Side-chain swaps in a nanobody against a Halorussus protein

The target is a halobacterial output domain-containing protein from Halorussus, possibly just one domain of it: MSEKQSAVRRKTLLTHELEADQTPSEGVVAAVSSASGTDPGAMEPLATSIDPDAVDALFADHYDGTARGTGLVQFSYAGYEVVVNGDGLVSVLDDS

The starting nanobody, numbered sequentially like the target rather than by an antibody scheme: QVQLQESGGGLVQAGDSLRLSCAASGRTSSIFLMGWFRQAPGKEREFVAASSLRELYADSVKGRFTISRNNAKNTVYLQMNSLKPEDTAVYYCVAVDSSGRLRFGFSGLKYYWGQGTQVTVSS

A model of the two together, with the target as the first chain:
Amino acid sequence: MSEKQSAVRRKTLLTHELEADQTPSEGVVAAVSSASGTDPGAMEPLATSIDPDAVDALFADHYDGTARGTGLVQFSYAGYEVVVNGDGLVSVLDDS
Amino acid sequence: QVQLQESGGGLVQAGDSLRLSCAASGRTSSIFLMGWFRQAPGKEREFVAASSLRELYADSVKGRFTISRNNAKNTVYLQMNSLKPEDTAVYYCVAVDSSGRLRFGFSGLKYYWGQGTQVTVSS
Repeated sequence: MSEKQSAVRRKTLLTHELEADQTPSEGVVAAVSSASGTDPGAMEPLATSIDPDAVDALFADHYDGTARGTGLVQFSYAGYEVVVNGDGLVSVLDDS
Repeated sequence: QVQLQESGGGLVQAGDSLRLSCAASGRTSSIFLMGWFRQAPGKEREFVAASSLRELYADSVKGRFTISRNNAKNTVYLQMNSLKPEDTAVYYCVAVDSSGRLRFGFSGLKYYWGQGTQVTVSS
């Protein structure tokens, strides 16, 4: 079970489990695209909201042999609140 | 090679503030992210805050902790306000080097860790 403590207080629209070949930043765009019904190519760039390379470096699963920490990062993107978790889950929250 | 030196830990009371510092030395030109993780006894190491193009915070510290960075000194700071007993942990500085990224993609990142500094918050 995900340990997304902040997500419990808001309505979760979608929870996306990262695929083995999917980076956290790719997962964020995919999850918000699904929640909004907007094609990824029509969405605002993720970089306007958060550094995608930082999210990938901090939360990618099993790619570099170093221990990945736990924890939650929450930020606004494309009109949604997004939670990225160290256990490979991306949640999109209804926080207009 | 990159070496990280943390400082600023200590014993404080709930509600107090502390400021941690972490200075990077060595081959620092490809470091794109510096930040902090923490590990409490019996728990896994957890993300606290990071500075790169933007600042990122764990939800549990947002609004109480502020990360800042002096690139000229290759130093990152963590201002910790309104400390709570659950903030008690060893705080580890991390630096992430991207020099291998073009050749090896995401797997080419290198992570450097400090030795940690203890923060203890009594009730």

The site ran along the target from about Ala47 to Gln74. It combined a helical stretch rich in aspartate and nonpolar residues, the neighboring loops, and a strand beginning at Leu72. The nanobody met it with all three CDRs and part of its framework. All structures and binding outcomes here are predictions, with no affinity measurements behind them. Each variant was compared with the template, meaning the best design so far.

V96F+L109F was computed to be strongly unfavorable. In CDR3, Val96 had grazed target Ala57 and Leu109 had rested against it. The variant gave no reliable pose, so crowding by the two rings is only a plausible guess.

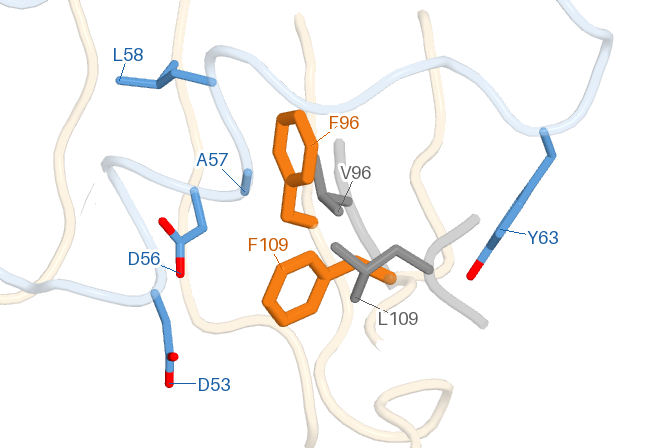
V96F+L109F near target Asp53, Ala57 and Leu58, with old side chains gray, new ones orange and target residues blue. The close-ups each come from a single predicted structure, whose polar contacts are dashed; some don't hold up in repeat predictions, and the text doesn't count them.

R54M+D59I, both in CDR2, was computed to be favorable and became the template. Met54 gave up the arginine's hydrogen bonds to the backbone of target Ala47 and Thr48 but stayed against Ser49 and Ile50. Ile59 kept the backbone hydrogen bond to target Leu72 and added packing with Leu72 and Gln74. Nonpolar contact probably suited these spots better than charge, though neither swap was tested alone.

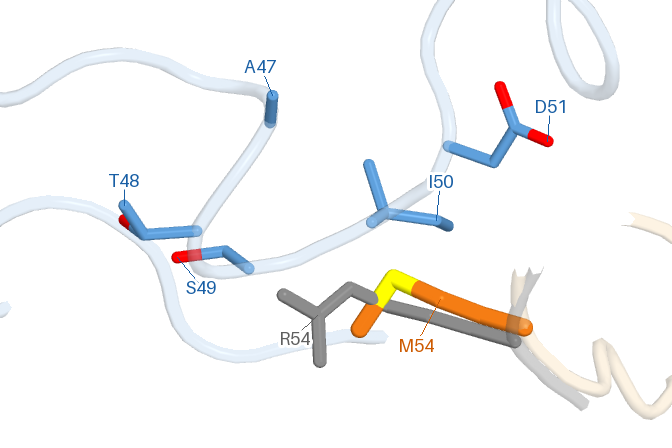
R54M beside target Ala47, Thr48, Ser49 and Ile50.

F32R+L109D was computed to be unfavorable. In CDR1, Arg32 stayed against target Asp53, as the phenylalanine had, and hydrogen-bonded to its backbone without forming a salt bridge. Asp109 nearly lost touch with target Ala57, whose methyl group offers a carboxylate little.

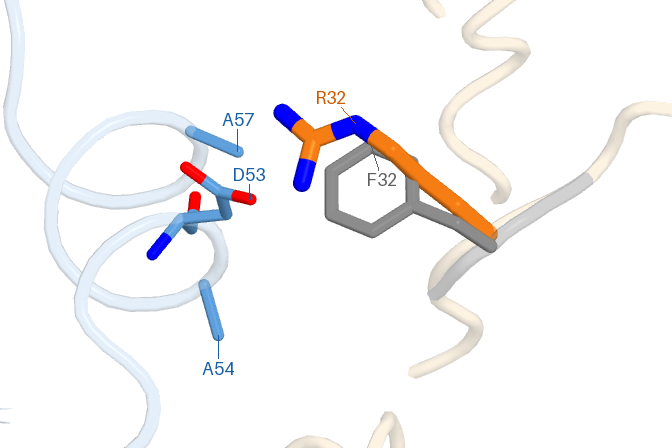
F32R near target Asp53, Ala54 and Ala57.

For L56F+I59D, the computed effect was strongly unfavorable. In CDR2, Phe56 kept the leucine's contacts with target Ile50 and Ala54 and also reached Leu58. Restoring Asp59, however, cost the backbone hydrogen bond and packing at the target strand, and binder Met54 left target Ser49. The loosened strand contact may have outweighed anything the ring added.

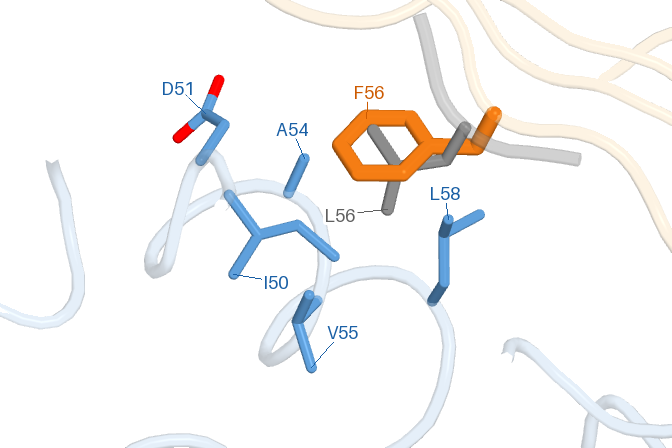
L56F among target Ile50, Ala54 and Leu58.

The CDR2 pair S52F+Y57F was computed to be very unfavorable. Ser52 had hydrogen-bonded to target Asp51, while Tyr57 only brushed target Leu72 and Val73. No dependable pose emerged, but phenylalanine cannot replace the serine's bond and needs far more room.

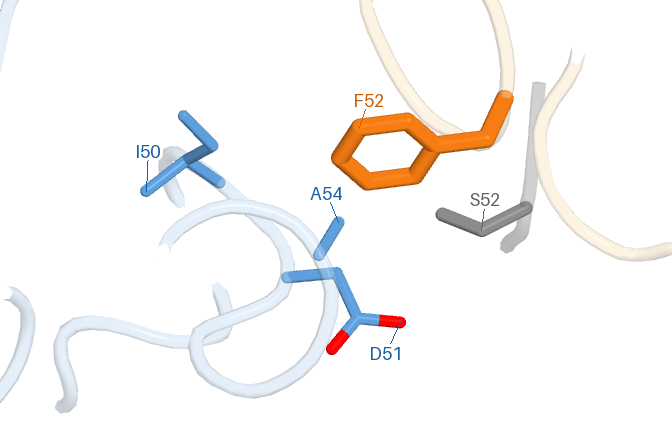
S52F beside target Ile50, Asp51 and Ala54.

S52T+L56Y was also computed to be strongly unfavorable. Despite keeping a hydroxyl, Thr52 lost the hydrogen bond to target Asp51. Tyr56 stayed against target Ile50 and Ala54 and bonded to the Asp51 backbone, but binder Leu53 lost its hold on Asp51 and Met54 left target Ser49. Extra bulk at either position could have displaced the loop.

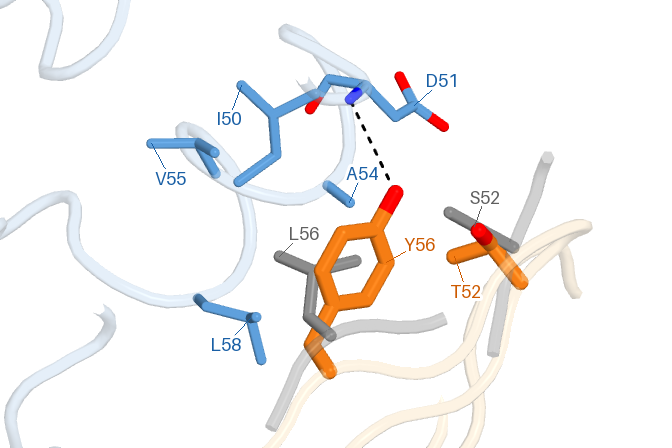
S52T+L56Y around target Ile50, Asp51 and Ala54.

With M54N+Y111F, the computed change was unfavorable. Asn54 kept target Ile50 and bonded to the Asp51 backbone, but no longer reached Ser49. In CDR3, Phe111 still leaned on target Ala57 but lacked the hydroxyl that had bonded to its backbone. Framework Arg45 also lost its backbone bond to target Thr70, so the new hydrogen bond apparently did not cover the losses.

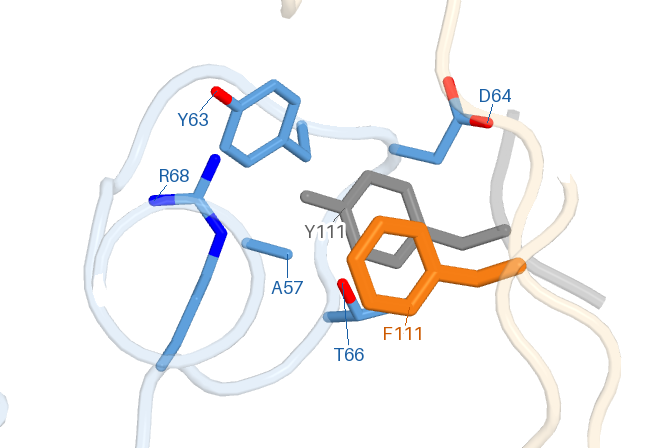
Y111F near target Ala57, Tyr63 and Thr66.

M54A+F106P was computed to be unfavorable too. Ala54 in the binder made no lasting contact where methionine had covered target Ser49 and Ile50. In CDR3, Phe106 had lain across target Asp56, Ala57 and Ala60, whereas proline only skimmed Thr23. Both replacements were probably too short.

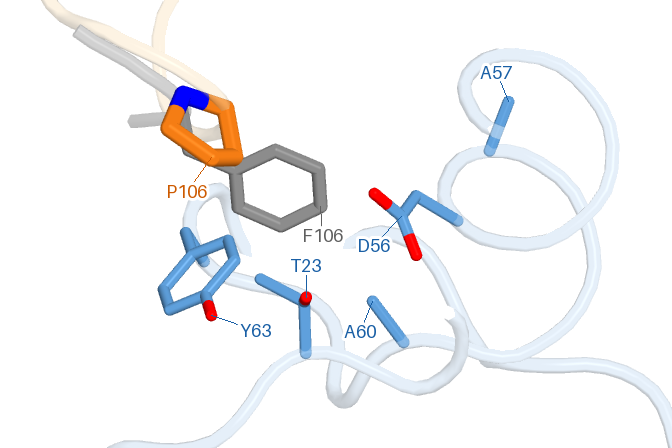
F106P near target Thr23, Asp56, Ala57 and Ala60.

L53H+L56K was computed to be highly unfavorable, and its pose was too uncertain to interpret. Leu53 had contacted target Asp51, including through a backbone hydrogen bond, and Leu56 had sat against target Ile50 and Ala54. A lysine charge on that nonpolar patch was a possible cause.

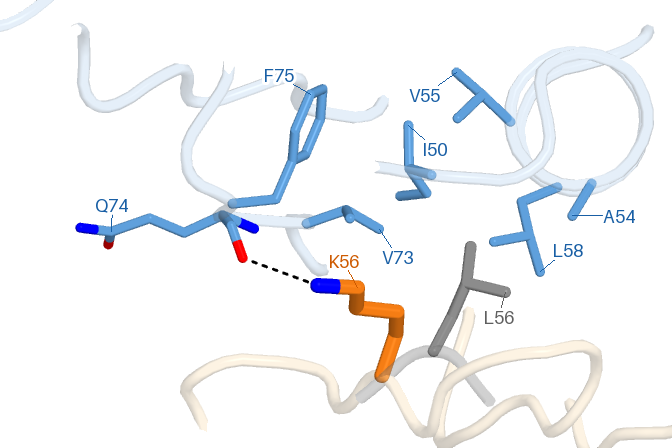
L56K among target Ile50, Ala54, Leu58 and Val73.

L56I+F106M was computed to be favorable and was carried forward as the template. Ile56 kept target Ile50 and traded Ala54 for Val73. Met106 retained only target Asp56 from the phenylalanine's footprint, while binder Arg101 gained a salt bridge to that aspartate. A better nonpolar fit or the new charge pair may have helped, but the swaps cannot be separated.

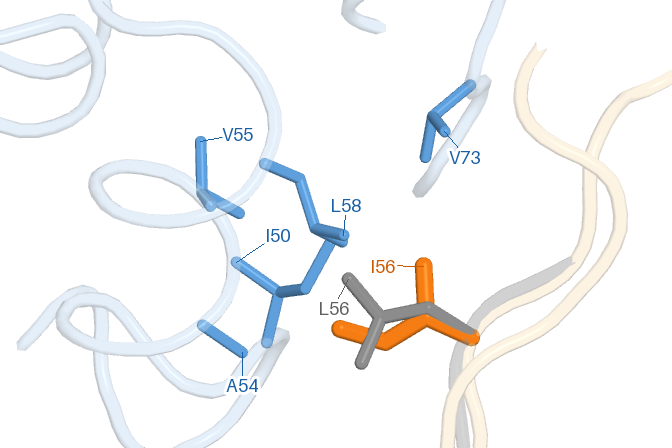
L56I among target Ile50, Ala54 and Val73.

I59D+Y111K produced a strongly unfavorable computed change. Asp59 lost steady contact with the target strand, where isoleucine had met Leu72, Val73 and Gln74. Lys111 bonded to the backbone of target Leu58, but the tyrosine's bond to Ala57 and packing with Ala57, His62 and Thr66 were gone. A new contact between binder Val96 and target Ala57 seemingly did little to compensate.

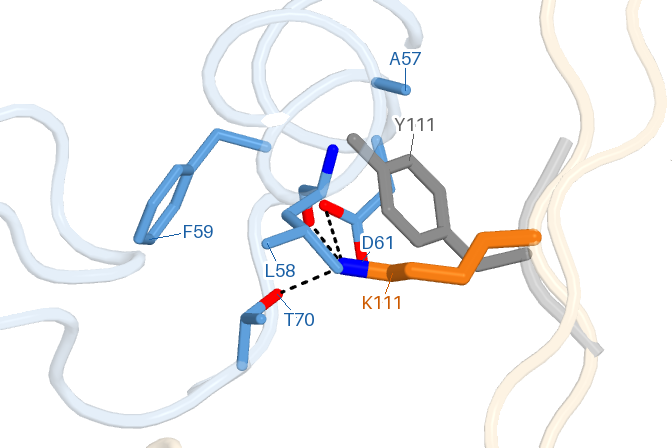
Y111K near target Ala57, Leu58 and Phe59, with the old binder laid onto the new pose.

L33S+A58T was computed to be very unfavorable. Leu33 in CDR1 had covered target Ala54 and Leu58, while Ala58 in CDR2 scarcely met target Leu72. Without a trustworthy pose the cause stayed uncertain, although a small polar serine would cover that hydrophobic helix face poorly.

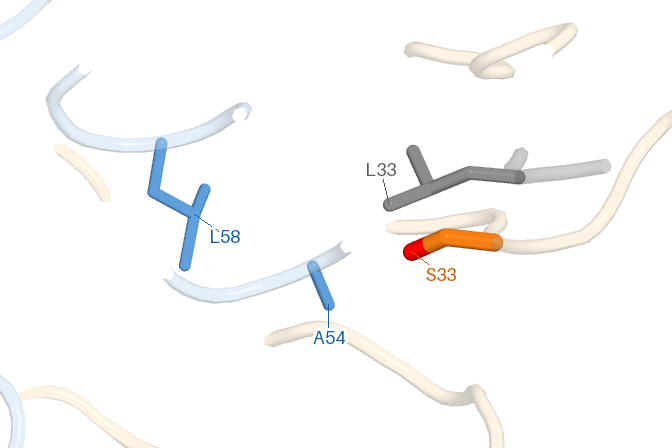
L33S beside target Ala54 and Leu58.

For I56D+Y111W, the computed outcome was strongly unfavorable. The nanobody adopted a different pose, in which its Asp56 had no stable partner in place of target Ile50 and Val73. Trp111 only grazed target Tyr63, losing the tyrosine's hold on Ala57. Either the charge at a nonpolar spot or the larger ring might have prompted the move.

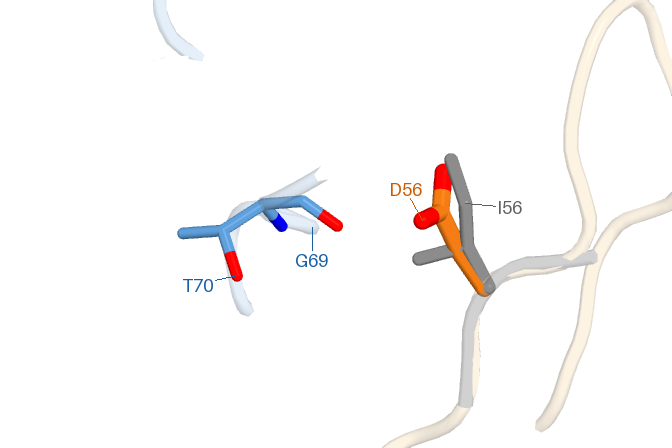
I56D near target Gly69 and Thr70, with the old binder laid onto the new pose.

L33I+A50Y was computed to be unfavorable. Ile33 met target Asp53 instead of Ala54 and Leu58. In CDR2, Tyr50 kept the alanine's contact with target Leu58 and added packing and a hydrogen bond to the backbone at Ala57. Binder Met106 and Tyr111 gained contacts, but Phe32, Phe37 and Phe47 lost theirs with target Asp53, Leu58 and Phe59, respectively. The tyrosine may have wedged its neighbors away.

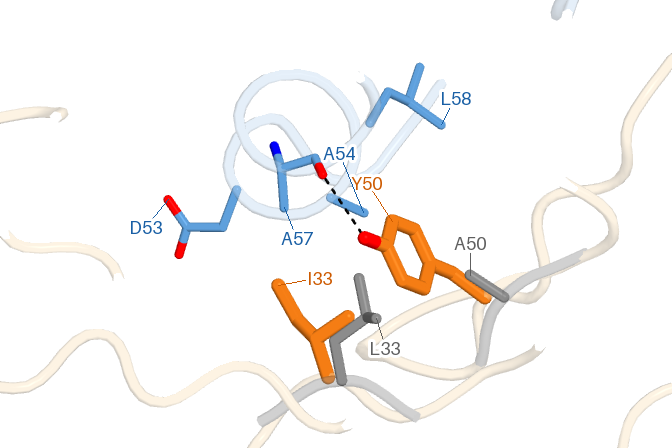
L33I+A50Y near target Asp53, Ala54, Ala57 and Leu58.

L33I+L109I was computed to be about neutral, so the template stayed. Ile33 kept target Ala54 but not Leu58, and Ile109 still touched target Ala57. Binder Phe32 left target Asp53, while Arg101 and Met106 picked up packing with target Asp56 and Thr23. That Ile33 was tolerated here pointed toward A50Y as the previous variant's problem, without proving it.

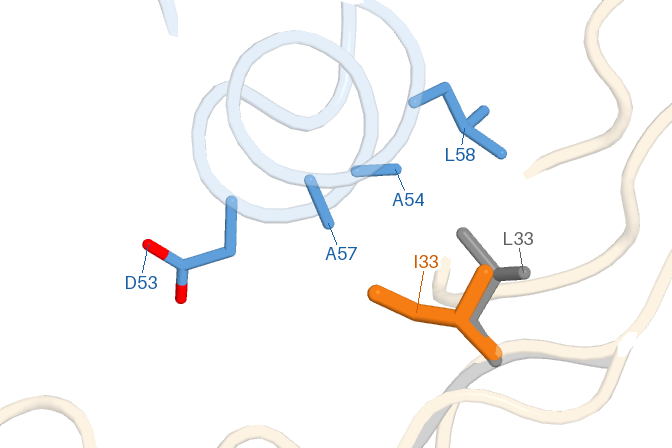
L33I near target Asp53, Ala54 and Leu58.

L53W+I59L was computed to be favorable and became the template. Trp53 lay against target Ile50 as well as Asp51, and hydrogen-bonded to Asp51 in place of the leucine's backbone bond. Leu59 kept its backbone bond and packing with target Leu72, exchanging Val73 and Gln74 for Glu3. Binder Met54 shifted from target Ser49 to Asp51. Tryptophan's broad ring and NH donor plausibly suited this mixed surface, but the credit belongs to the pair.

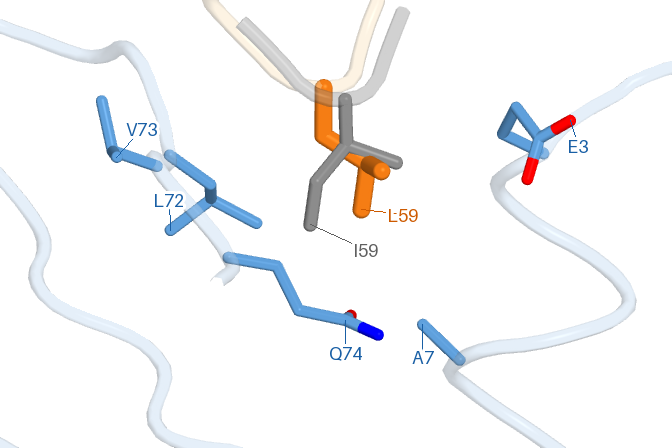
I59L near target Glu3, Leu72, Val73 and Gln74.

F32Y+A58L left the computed binding essentially unchanged and was not kept. Tyr32 stayed on target Asp53 and added a hydrogen bond and packing with Asp51. The binder's new Leu58 reached target Gly71 and Leu72, while framework Glu46 lost target Thr70. The contacts do not explain why these additions brought no gain.

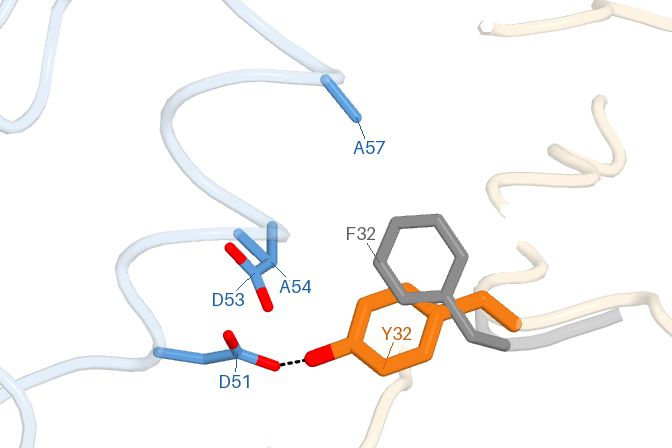
F32Y beside target Asp51 and Asp53.

F32S+Y111D was computed to be strongly unfavorable, with no credible pose. It removed the ring that had rested on target Asp53 and the tyrosine that had gripped target Ala57. Losing both aromatics, and adding negative charge near an acidic surface, were likely liabilities.

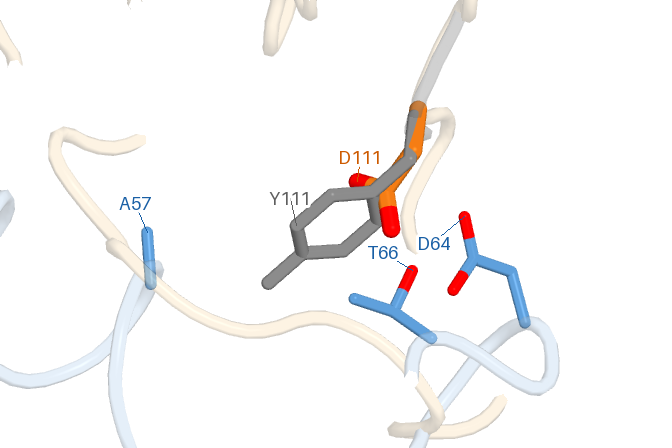
Y111D near target Ala57, Asp64 and Thr66, with the variant laid onto the earlier design's pose.

The best design overall was the L53W+I59L variant, which differed from the start by L53W+R54M+L56I+D59L+F106M. It was predicted to bind far better than the starting nanobody, with a confidently modelled interface.

Its sequence: QVQLQESGGGLVQAGDSLRLSCAASGRTSSIFLMGWFRQAPGKEREFVAASSWMEIYALSVKGRFTISRNNAKNTVYLQMNSLKPEDTAVYYCVAVDSSGRLRFGMSGLKYYWGQGTQVTVSS

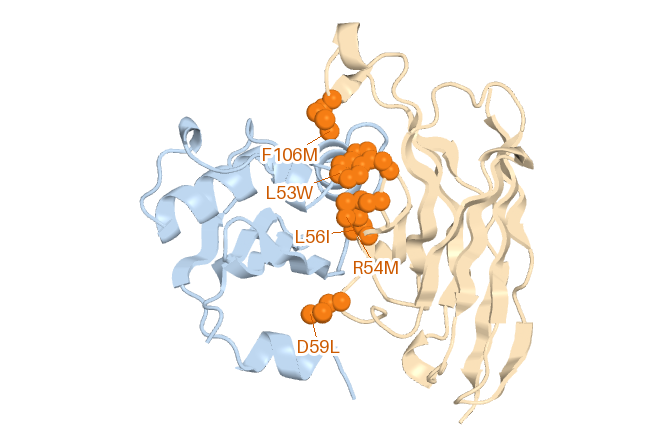
The whole final complex, with the target pale blue, the binder pale orange and side chains that differ from the start as orange spheres.

For this target, the predictions favored nonpolar coverage with a few well-placed hydrogen bonds, though every inference rests on paired swaps. In CDR2, they favored a small Ser52 and a large Trp53 at target Asp51, a long nonpolar Met54 at Ile50, an aliphatic Ile56 among Ile50, Leu58 and Val73, and leucine or isoleucine at binder position 59, its backbone bonded to target Leu72.

Along the target helix, the favored binder had Leu33, Phe37, Phe47 and a small Ala50 around target Leu58, and an aromatic at position 32 against Asp53. In CDR3 it had Arg101 paired with target Asp53, Met106 on Asp56, and an aliphatic residue at 109 plus Tyr111 on Ala57.

The predictions argued against enlarging binder positions 50 or 52, shortening 54, placing rings or charges at 56, putting serine at 32 or 33 or aspartate at 59 or 109, and replacing Tyr111, since every variant that did so fared worse than its template.